# Fitting a minibinder to a polar site on an O-methyltransferase

A surface rich in lysines, carboxylates and amides is already comfortable in water. To cover it, a binder has to replace the hydrogen bonds that water supplies and make use of the hydrophobic side chains in between. That is the problem posed by this site on an O-methyltransferase family protein from Ureaplasma diversum. All structures and binding effects here are computed rather than measured.

The target sequence: MIKNQLLNQQLELAKSKSEADSIPKLRDSSAQYIANMINSKQYQSYLEIGTAYGFSCLYMATFCSSLKVIYSLEKDLEKHLVAKSFCDQFDWIKLINISCFDYRSEYKFDVILVDGPKSKQIDLVDQYLNYLNRDGLMIIDNIYLKKISSLTKLTKNQQKLLNANQALVDYLKTNIAINVEFVDLDDGLALITFK

The starting binder, a helical protein of 90 residues: MTAEEALERVDDIIDEYDLDDDEYDFFMDLSFGLTDKIYDKMTGEGENEEEIRKRLRRSRRFVEKLDDDDLDEYIHENREEVEELLEALE

Folding the sequences together gives this model.
Amino acid sequence: MIKNQLLNQQLELAKSKSEADSIPKLRDSSAQYIANMINSKQYQSYLEIGTAYGFSCLYMATFCSSLKVIYSLEKDLEKHLVAKSFCDQFDWIKLINISCFDYRSEYKFDVILVDGPKSKQIDLVDQYLNYLNRDGLMIIDNIYLKKISSLTKLTKNQQKLLNANQALVDYLKTNIAINVEFVDLDDGLALITFK
Amino acid sequence: MTAEEALERVDDIIDEYDLDDDEYDFFMDLSFGLTDKIYDKMTGEGENEEEIRKRLRRSRRFVEKLDDDDLDEYIHENREEVEELLEALE
Repeated sequence: MIKNQLLNQQLELAKSKSEADSIPKLRDSSAQYIANMINSKQYQSYLEIGTAYGFSCLYMATFCSSLKVIYSLEKDLEKHLVAKSFCDQFDWIKLINISCFDYRSEYKFDVILVDGPKSKQIDLVDQYLNYLNRDGLMIIDNIYLKKISSLTKLTKNQQKLLNANQALVDYLKTNIAINVEFVDLDDGLALITFK
Repeated sequence: MTAEEALERVDDIIDEYDLDDDEYDFFMDLSFGLTDKIYDKMTGEGENEEEIRKRLRRSRRFVEKLDDDDLDEYIHENREEVEELLEALE
């Protein structure tokens, strides 16, 4: 009882602080969808790229009782320290202030949430597949870029962004080691498993 | 300046200057906000109005933090232009 109350209190504080400081966070509907998948498979380990203020890692800790360890990476020291203020009391939540490109894990994870610049996400997938358990799930948020693709006129950099995202989608579809499923929820999710 | 003109200028800045990571993120965030504003204008709906406001607040806080310590940053050296771009997002 006390543990679930403390988690929920910190989750609401992280959400409120993220809104007050205008820090991006995973949409609630995407977070719920991911949590439902974790619960259906009874996954035990979770890694995310991009702690921000800790909303998503606290969400999974609160609603996914099967998780025994949560790793969350954040390169920005100020964001990392804010997330620590909410998360440090929970010893199975491991916040690491590091760039995801410098991180090296000796452990594998059941679930990996990938974020980062679209131009770098193929490299992140290649790197972090090495950290995914055989029956695990890798997730990429915002796979559709819906607003940019809807514009009648694109700038040069918007076209580069769409091209990089298309290259990522093509890479996921043609990689012989993986299966990919695309979910039309919010800004789009890619769900990646090993064949 | 219109949102469309501001977006083209932000694009030029990203392409023409050797921005550090924080300035790159600032201009990318501004690009996303301007995209939202153009999208809302196209649809005739204000569905992104709250997100645009959040981006503007974040962008203004970033500029305020640069005043004392970041003499070589593009934003510090070009504050009038940056303010015009932020006003286009309003």

Each trial changes the working design, meaning the best binder so far, and is judged against it.

## 1. What happens to binding with R61H?

Predicted binding is roughly unchanged. On the binder's third helix, R61 rests against target D21, forming a salt bridge and a hydrogen bond to its backbone. Histidine, shorter and mostly uncharged, keeps no lasting contact. The contacts don't explain why that loss is tolerated, and the working design keeps arginine.

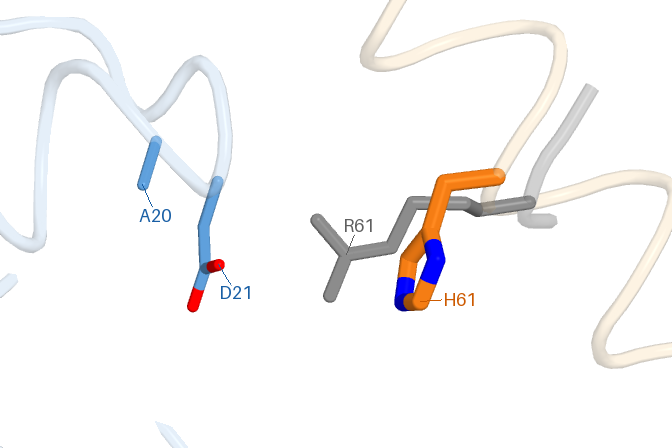
R61H near target A20 and D21, with the old side chain gray, the new one orange and the target's residues blue. Each close-up shows one of several predicted models, with close polar atoms joined by dashes; the text counts only contacts that most of the models share.

## 2. Does E8A raise affinity, lower it or leave it alone?

It leaves predicted affinity about the same. E8, on the binder's first helix, leans against target T155, and alanine gives up that contact. The glutamate seems to contribute little, but removing it gains nothing, so it stays.

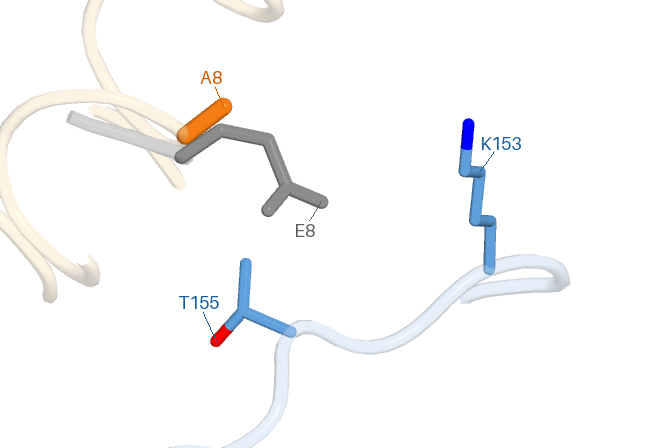
E8A beside target K153 and T155.

## 3. Would you expect E8T to help the binder engage?

No, modelled engagement seems unaffected. Threonine only grazes target T155. Binder D11 also loses its packing against target K156 and its bond to the N157 backbone, while binder D36 stops packing against target K147. As with alanine, position 8 looks tolerant, and the starting design stands.

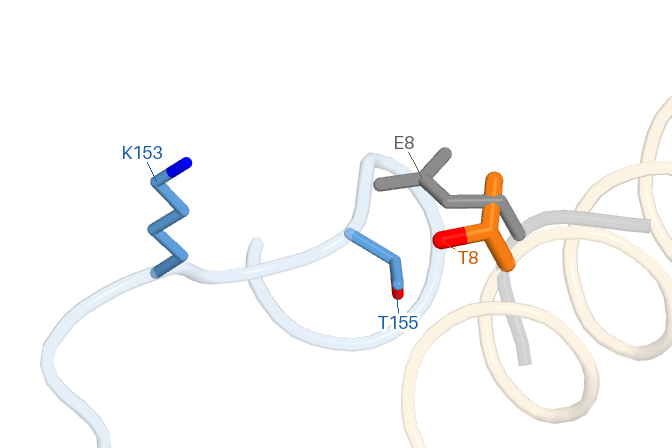
E8T with target K153 and T155.

## 4. How does binding respond to D11S?

It is predicted to improve. D11, on the binder's first helix, lies against target T155, K156 and N157, hydrogen bonding to T155 and N157. Serine keeps just the packing against T155 and a bond to the N157 backbone.

A small, neutral hydroxyl may suit this close approach because it costs less to pull out of water than a carboxylate. D11S joins the working design.

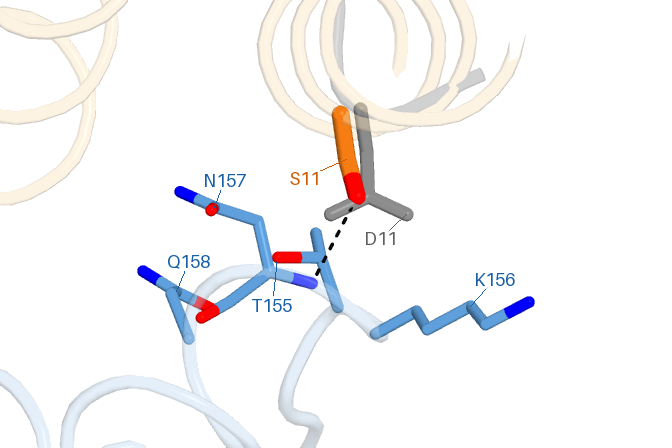
D11S among target T155, K156, N157 and Q158.

## 5. Is K54A affinity-enhancing, affinity-reducing or neutral?

It is affinity-enhancing in the prediction. K54, on the binder's third helix, only brushes target E19 and S22, whereas alanine settles against S22. Binder E51 gains a salt bridge to target K147, although binder R58 and R61 lose packing against target S22 and D21, respectively.

Trimming a flexible, underused lysine may let this helix seat more favorably. K54A is carried forward.

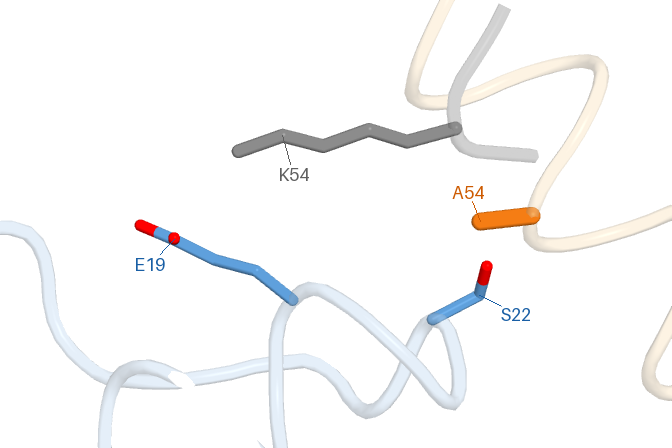
K54A next to target E19 and S22.

## 6. Should E51F help the binder engage its target?

No, it is expected to hinder engagement. E51, on the binder's third helix, supplies the new salt bridge to target K147, and phenylalanine finds no stable contact in its place. Binder S11 also loses a hydrogen bond to the target's K156 backbone. The missing charge pair is a likely cause, and E51 stays.

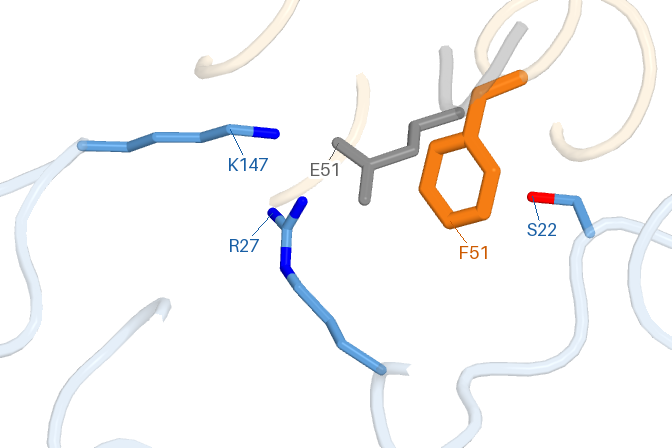
E51F with target S22, R27 and K147.

## 7. What happens if we go with M28Q?

Predicted binding improves. M28, on the binder's second helix, touches target L161, while glutamine instead hydrogen bonds to target N157. Binder L7 gains packing against target Q158, and binder R58 regains it against target S22 as binder A54 loses it.

Glutamine has about the reach of methionine, so the benefit plausibly comes from offering a polar tip to the target's amide. The working design is now D11S/M28Q/K54A.

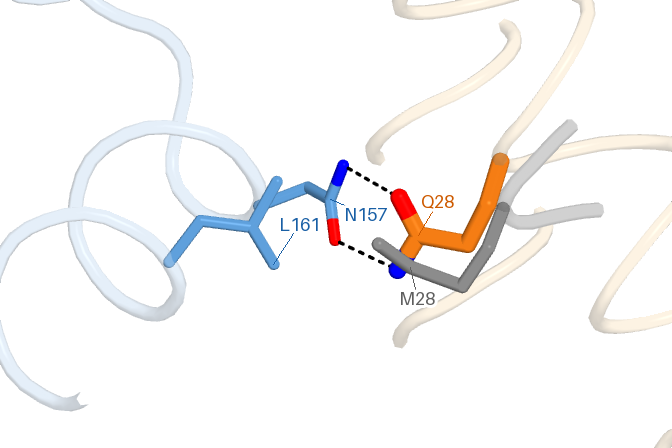
M28Q beside target N157 and L161.

## 8. Is S31M a gain, a loss or neutral for affinity?

It is a large predicted loss. S31, on the binder's second helix, makes only glancing contact with target N157. Methionine reaches target Q158, but binder D15 loses its packing and salt bridge with target K156, and binder S11 loses its bond to that lysine's backbone.

The added bulk may push the first helix away from its partners. Serine is retained.

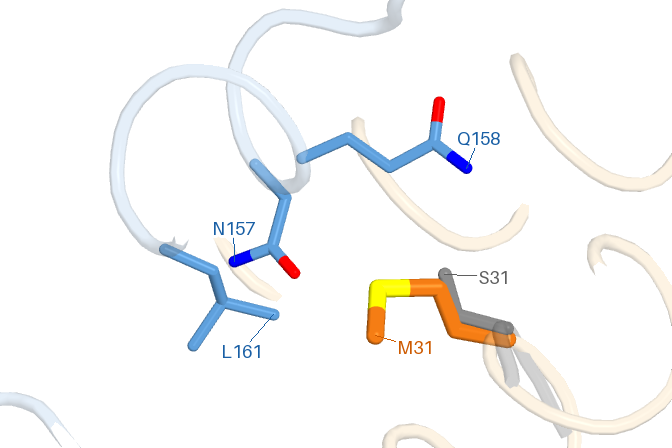
S31M near target N157, Q158 and L161.

## 9. Would A54E help the two proteins engage?

No, computed engagement is about the same. At binder position 54, alanine and glutamate alike merely skim target S22. Since a long side chain is tolerated, the earlier gain may owe more to removing lysine's positive charge than to shrinking the residue. A54 stays.

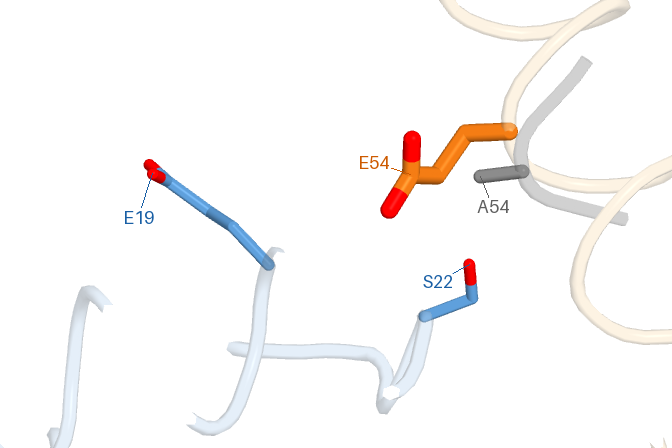
A54E alongside target E19 and S22.

## 10. What does S11L do to binding?

Predicted binding gets much weaker. Binder S11 sits against target T155 and hydrogen bonds to the backbone of K156 and N157. With leucine, the binder cannot be placed reliably, so there are no new contacts to read. Leucine lacks the hydroxyl and is probably too large for this spot, and the change is dropped.

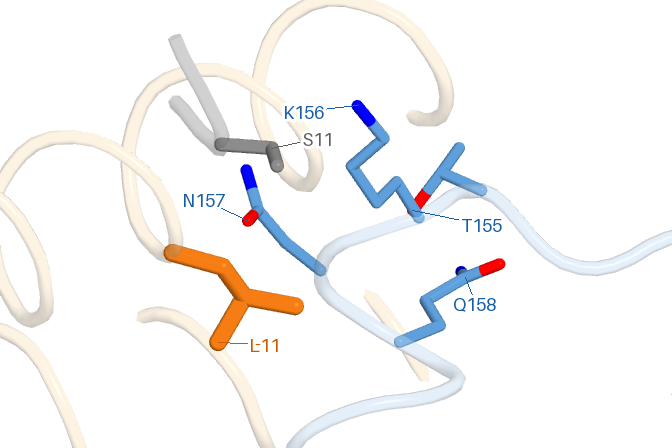
S11L with target T155, K156, N157 and Q158.

## 11. Does Y39L enhance affinity, reduce it or do neither?

It reduces predicted affinity. Y39, on the binder's second helix, lies against target K147 and S150, while leucine touches K147 and L151. Binder T35 trades target I148 for L151, and binder D36 gains packing against target K147. Binder L7 and M42 lose their packing against target Q158 and S150, respectively.

The broad aromatic ring may hold an arrangement that leucine cannot, and tyrosine is kept.

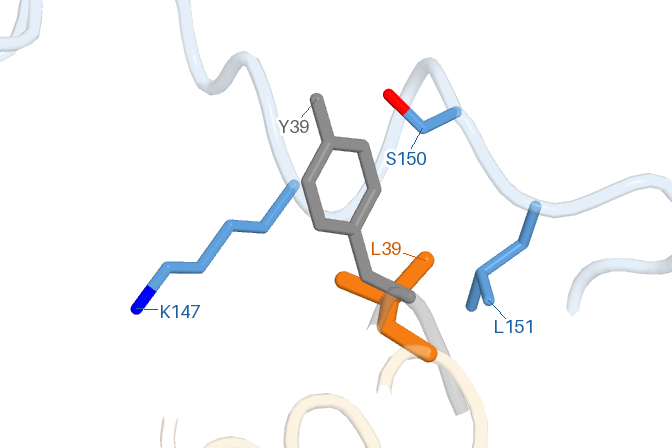
Y39L against target K147, S150 and L151.

## 12. Would you expect E51W to aid engagement?

No, the prediction is that it hinders it. In the working design, binder E51 now forms salt bridges with target R27 and K147. Tryptophan loses them and makes no persistent contact. As with phenylalanine, an aromatic surface seems a poor substitute for a negative charge between basic residues, so E51 remains.

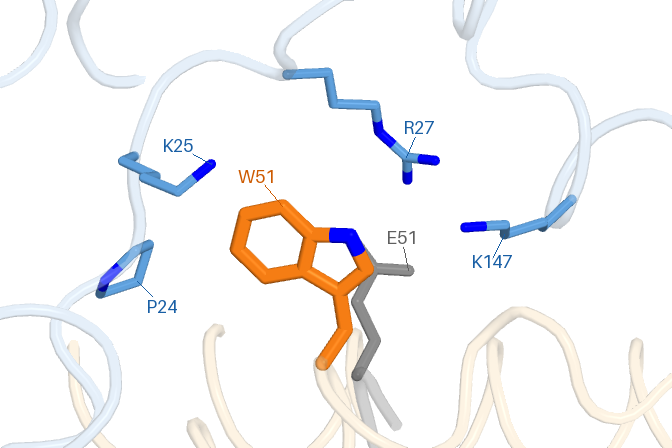
E51W near target P24, K25, R27 and K147.

## 13. What happens to binding with S11D?

It is predicted to become much weaker. Restoring the binder's original aspartate gives packing and hydrogen bonds with target T155 and N157, but sacrifices serine's bonds to the backbone of K156 and N157. Binder L7 and M42 lose packing against target Q158 and L151, while binder D36 and A54 gain it against target K147 and S22.

Together with D11S and S11L, this suggests that the position needs to be both small and polar. S11 stays.

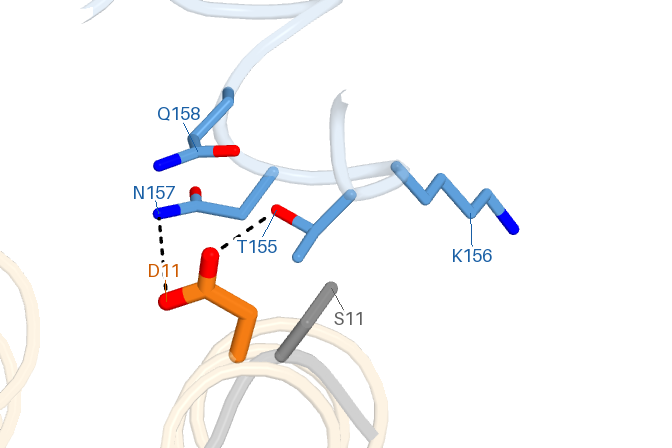
S11D among target T155, K156, N157 and Q158.

## 14. Is T35Q favorable, unfavorable or neutral for affinity?

It is strongly unfavorable in the prediction. T35, on the binder's second helix, nestles against target K147 and I148 and hydrogen bonds to Q158. The glutamine variant has no dependable binding arrangement. Glutamine can form hydrogen bonds too, so its extra length may be the trouble. Threonine is retained.

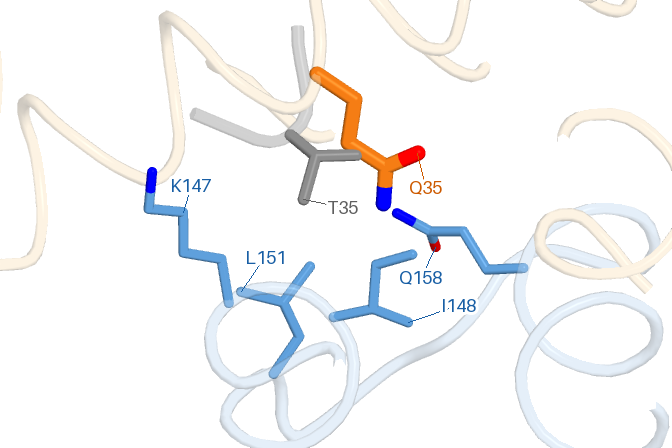
T35Q laid onto the earlier design's pose, with target K147, I148, L151 and Q158.

## 15. Is R61Q likely to help the binder engage?

No, it is expected to hinder engagement. Binder R61 now rests against target D21 and hydrogen bonds to the backbone of A20 and D21. Glutamine hardly reaches D21.

Arginine's length probably makes those bonds possible. Histidine is tolerated in the starting design, however, so arginine's value may depend on the rest of the interface. R61 stays.

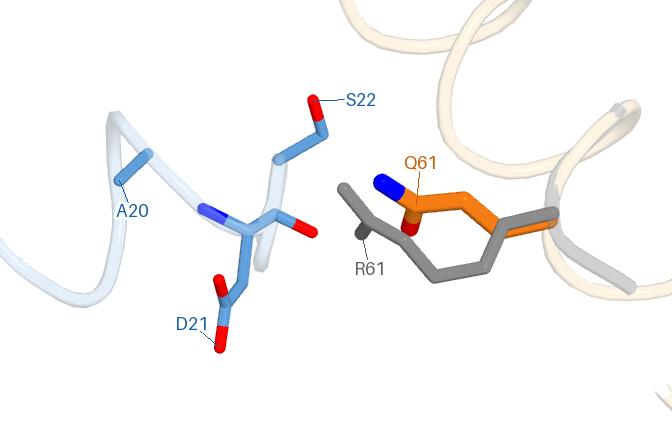
R61Q beside target A20, D21 and S22.

## 16. How does binding fare with T35I?

Predicted binding gets far weaker. Isoleucine is branched like binder T35, but it is larger and lacks the hydroxyl that can bond to target Q158. No trustworthy placement of the binder emerges. Taken with T35Q, this suggests that size and polarity both matter beside target K147 and I148, and T35 is kept.

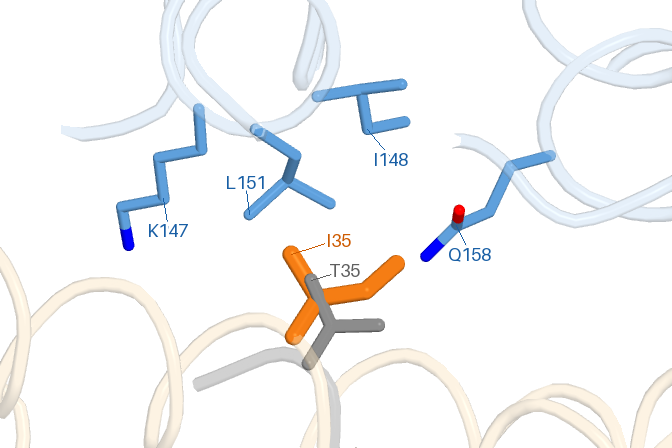
T35I overlaid on the earlier design's pose, with target K147, I148, L151 and Q158.

## What this target wants from a binder

The best design overall is D11S/M28Q/K54A. It is predicted to bind far better than the start, and its interface is modelled with confidence.

Its sequence: MTAEEALERVSDIIDEYDLDDDEYDFFQDLSFGLTDKIYDKMTGEGENEEEIRARLRRSRRFVEKLDDDDLDEYIHENREEVEELLEALE

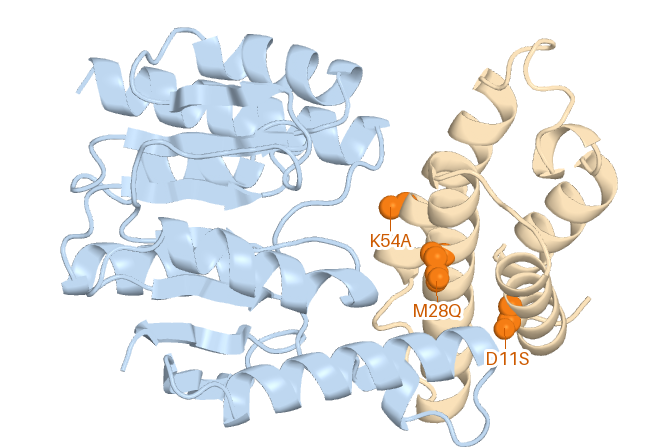
The final complex, with the target pale blue, the binder pale orange and the side chains that differ from the start as orange spheres.

Along the target stretch from T155 to Q158, the predictions favor neutral polar side chains of closely matched size. Binder S11 bonds to the target backbone, binder Q28 to target N157, and binder T35 to target Q158. Larger groups supply the packing nearby: binder Y39 against target K147 and S150, supported by the binder's untested F32 and M42 against target I148, L161 and L151.

They also favor charges that have partners. Binder E51 pairs with target R27 and K147, and binder R61 reaches the target backbone at A20 and D21. Binder D15 and D36 pair with target lysines as well, though no trial tests them.

Binder position 8 looks forgiving, and position 54 accepts alanine or glutamate. The predictions argue against lysine at 54, aromatics at 51, leucine at 39 and glutamine at 61. Above all, they argue against larger side chains at 11, 31 and 35, where a small residue with a hydroxyl fares best among those tried.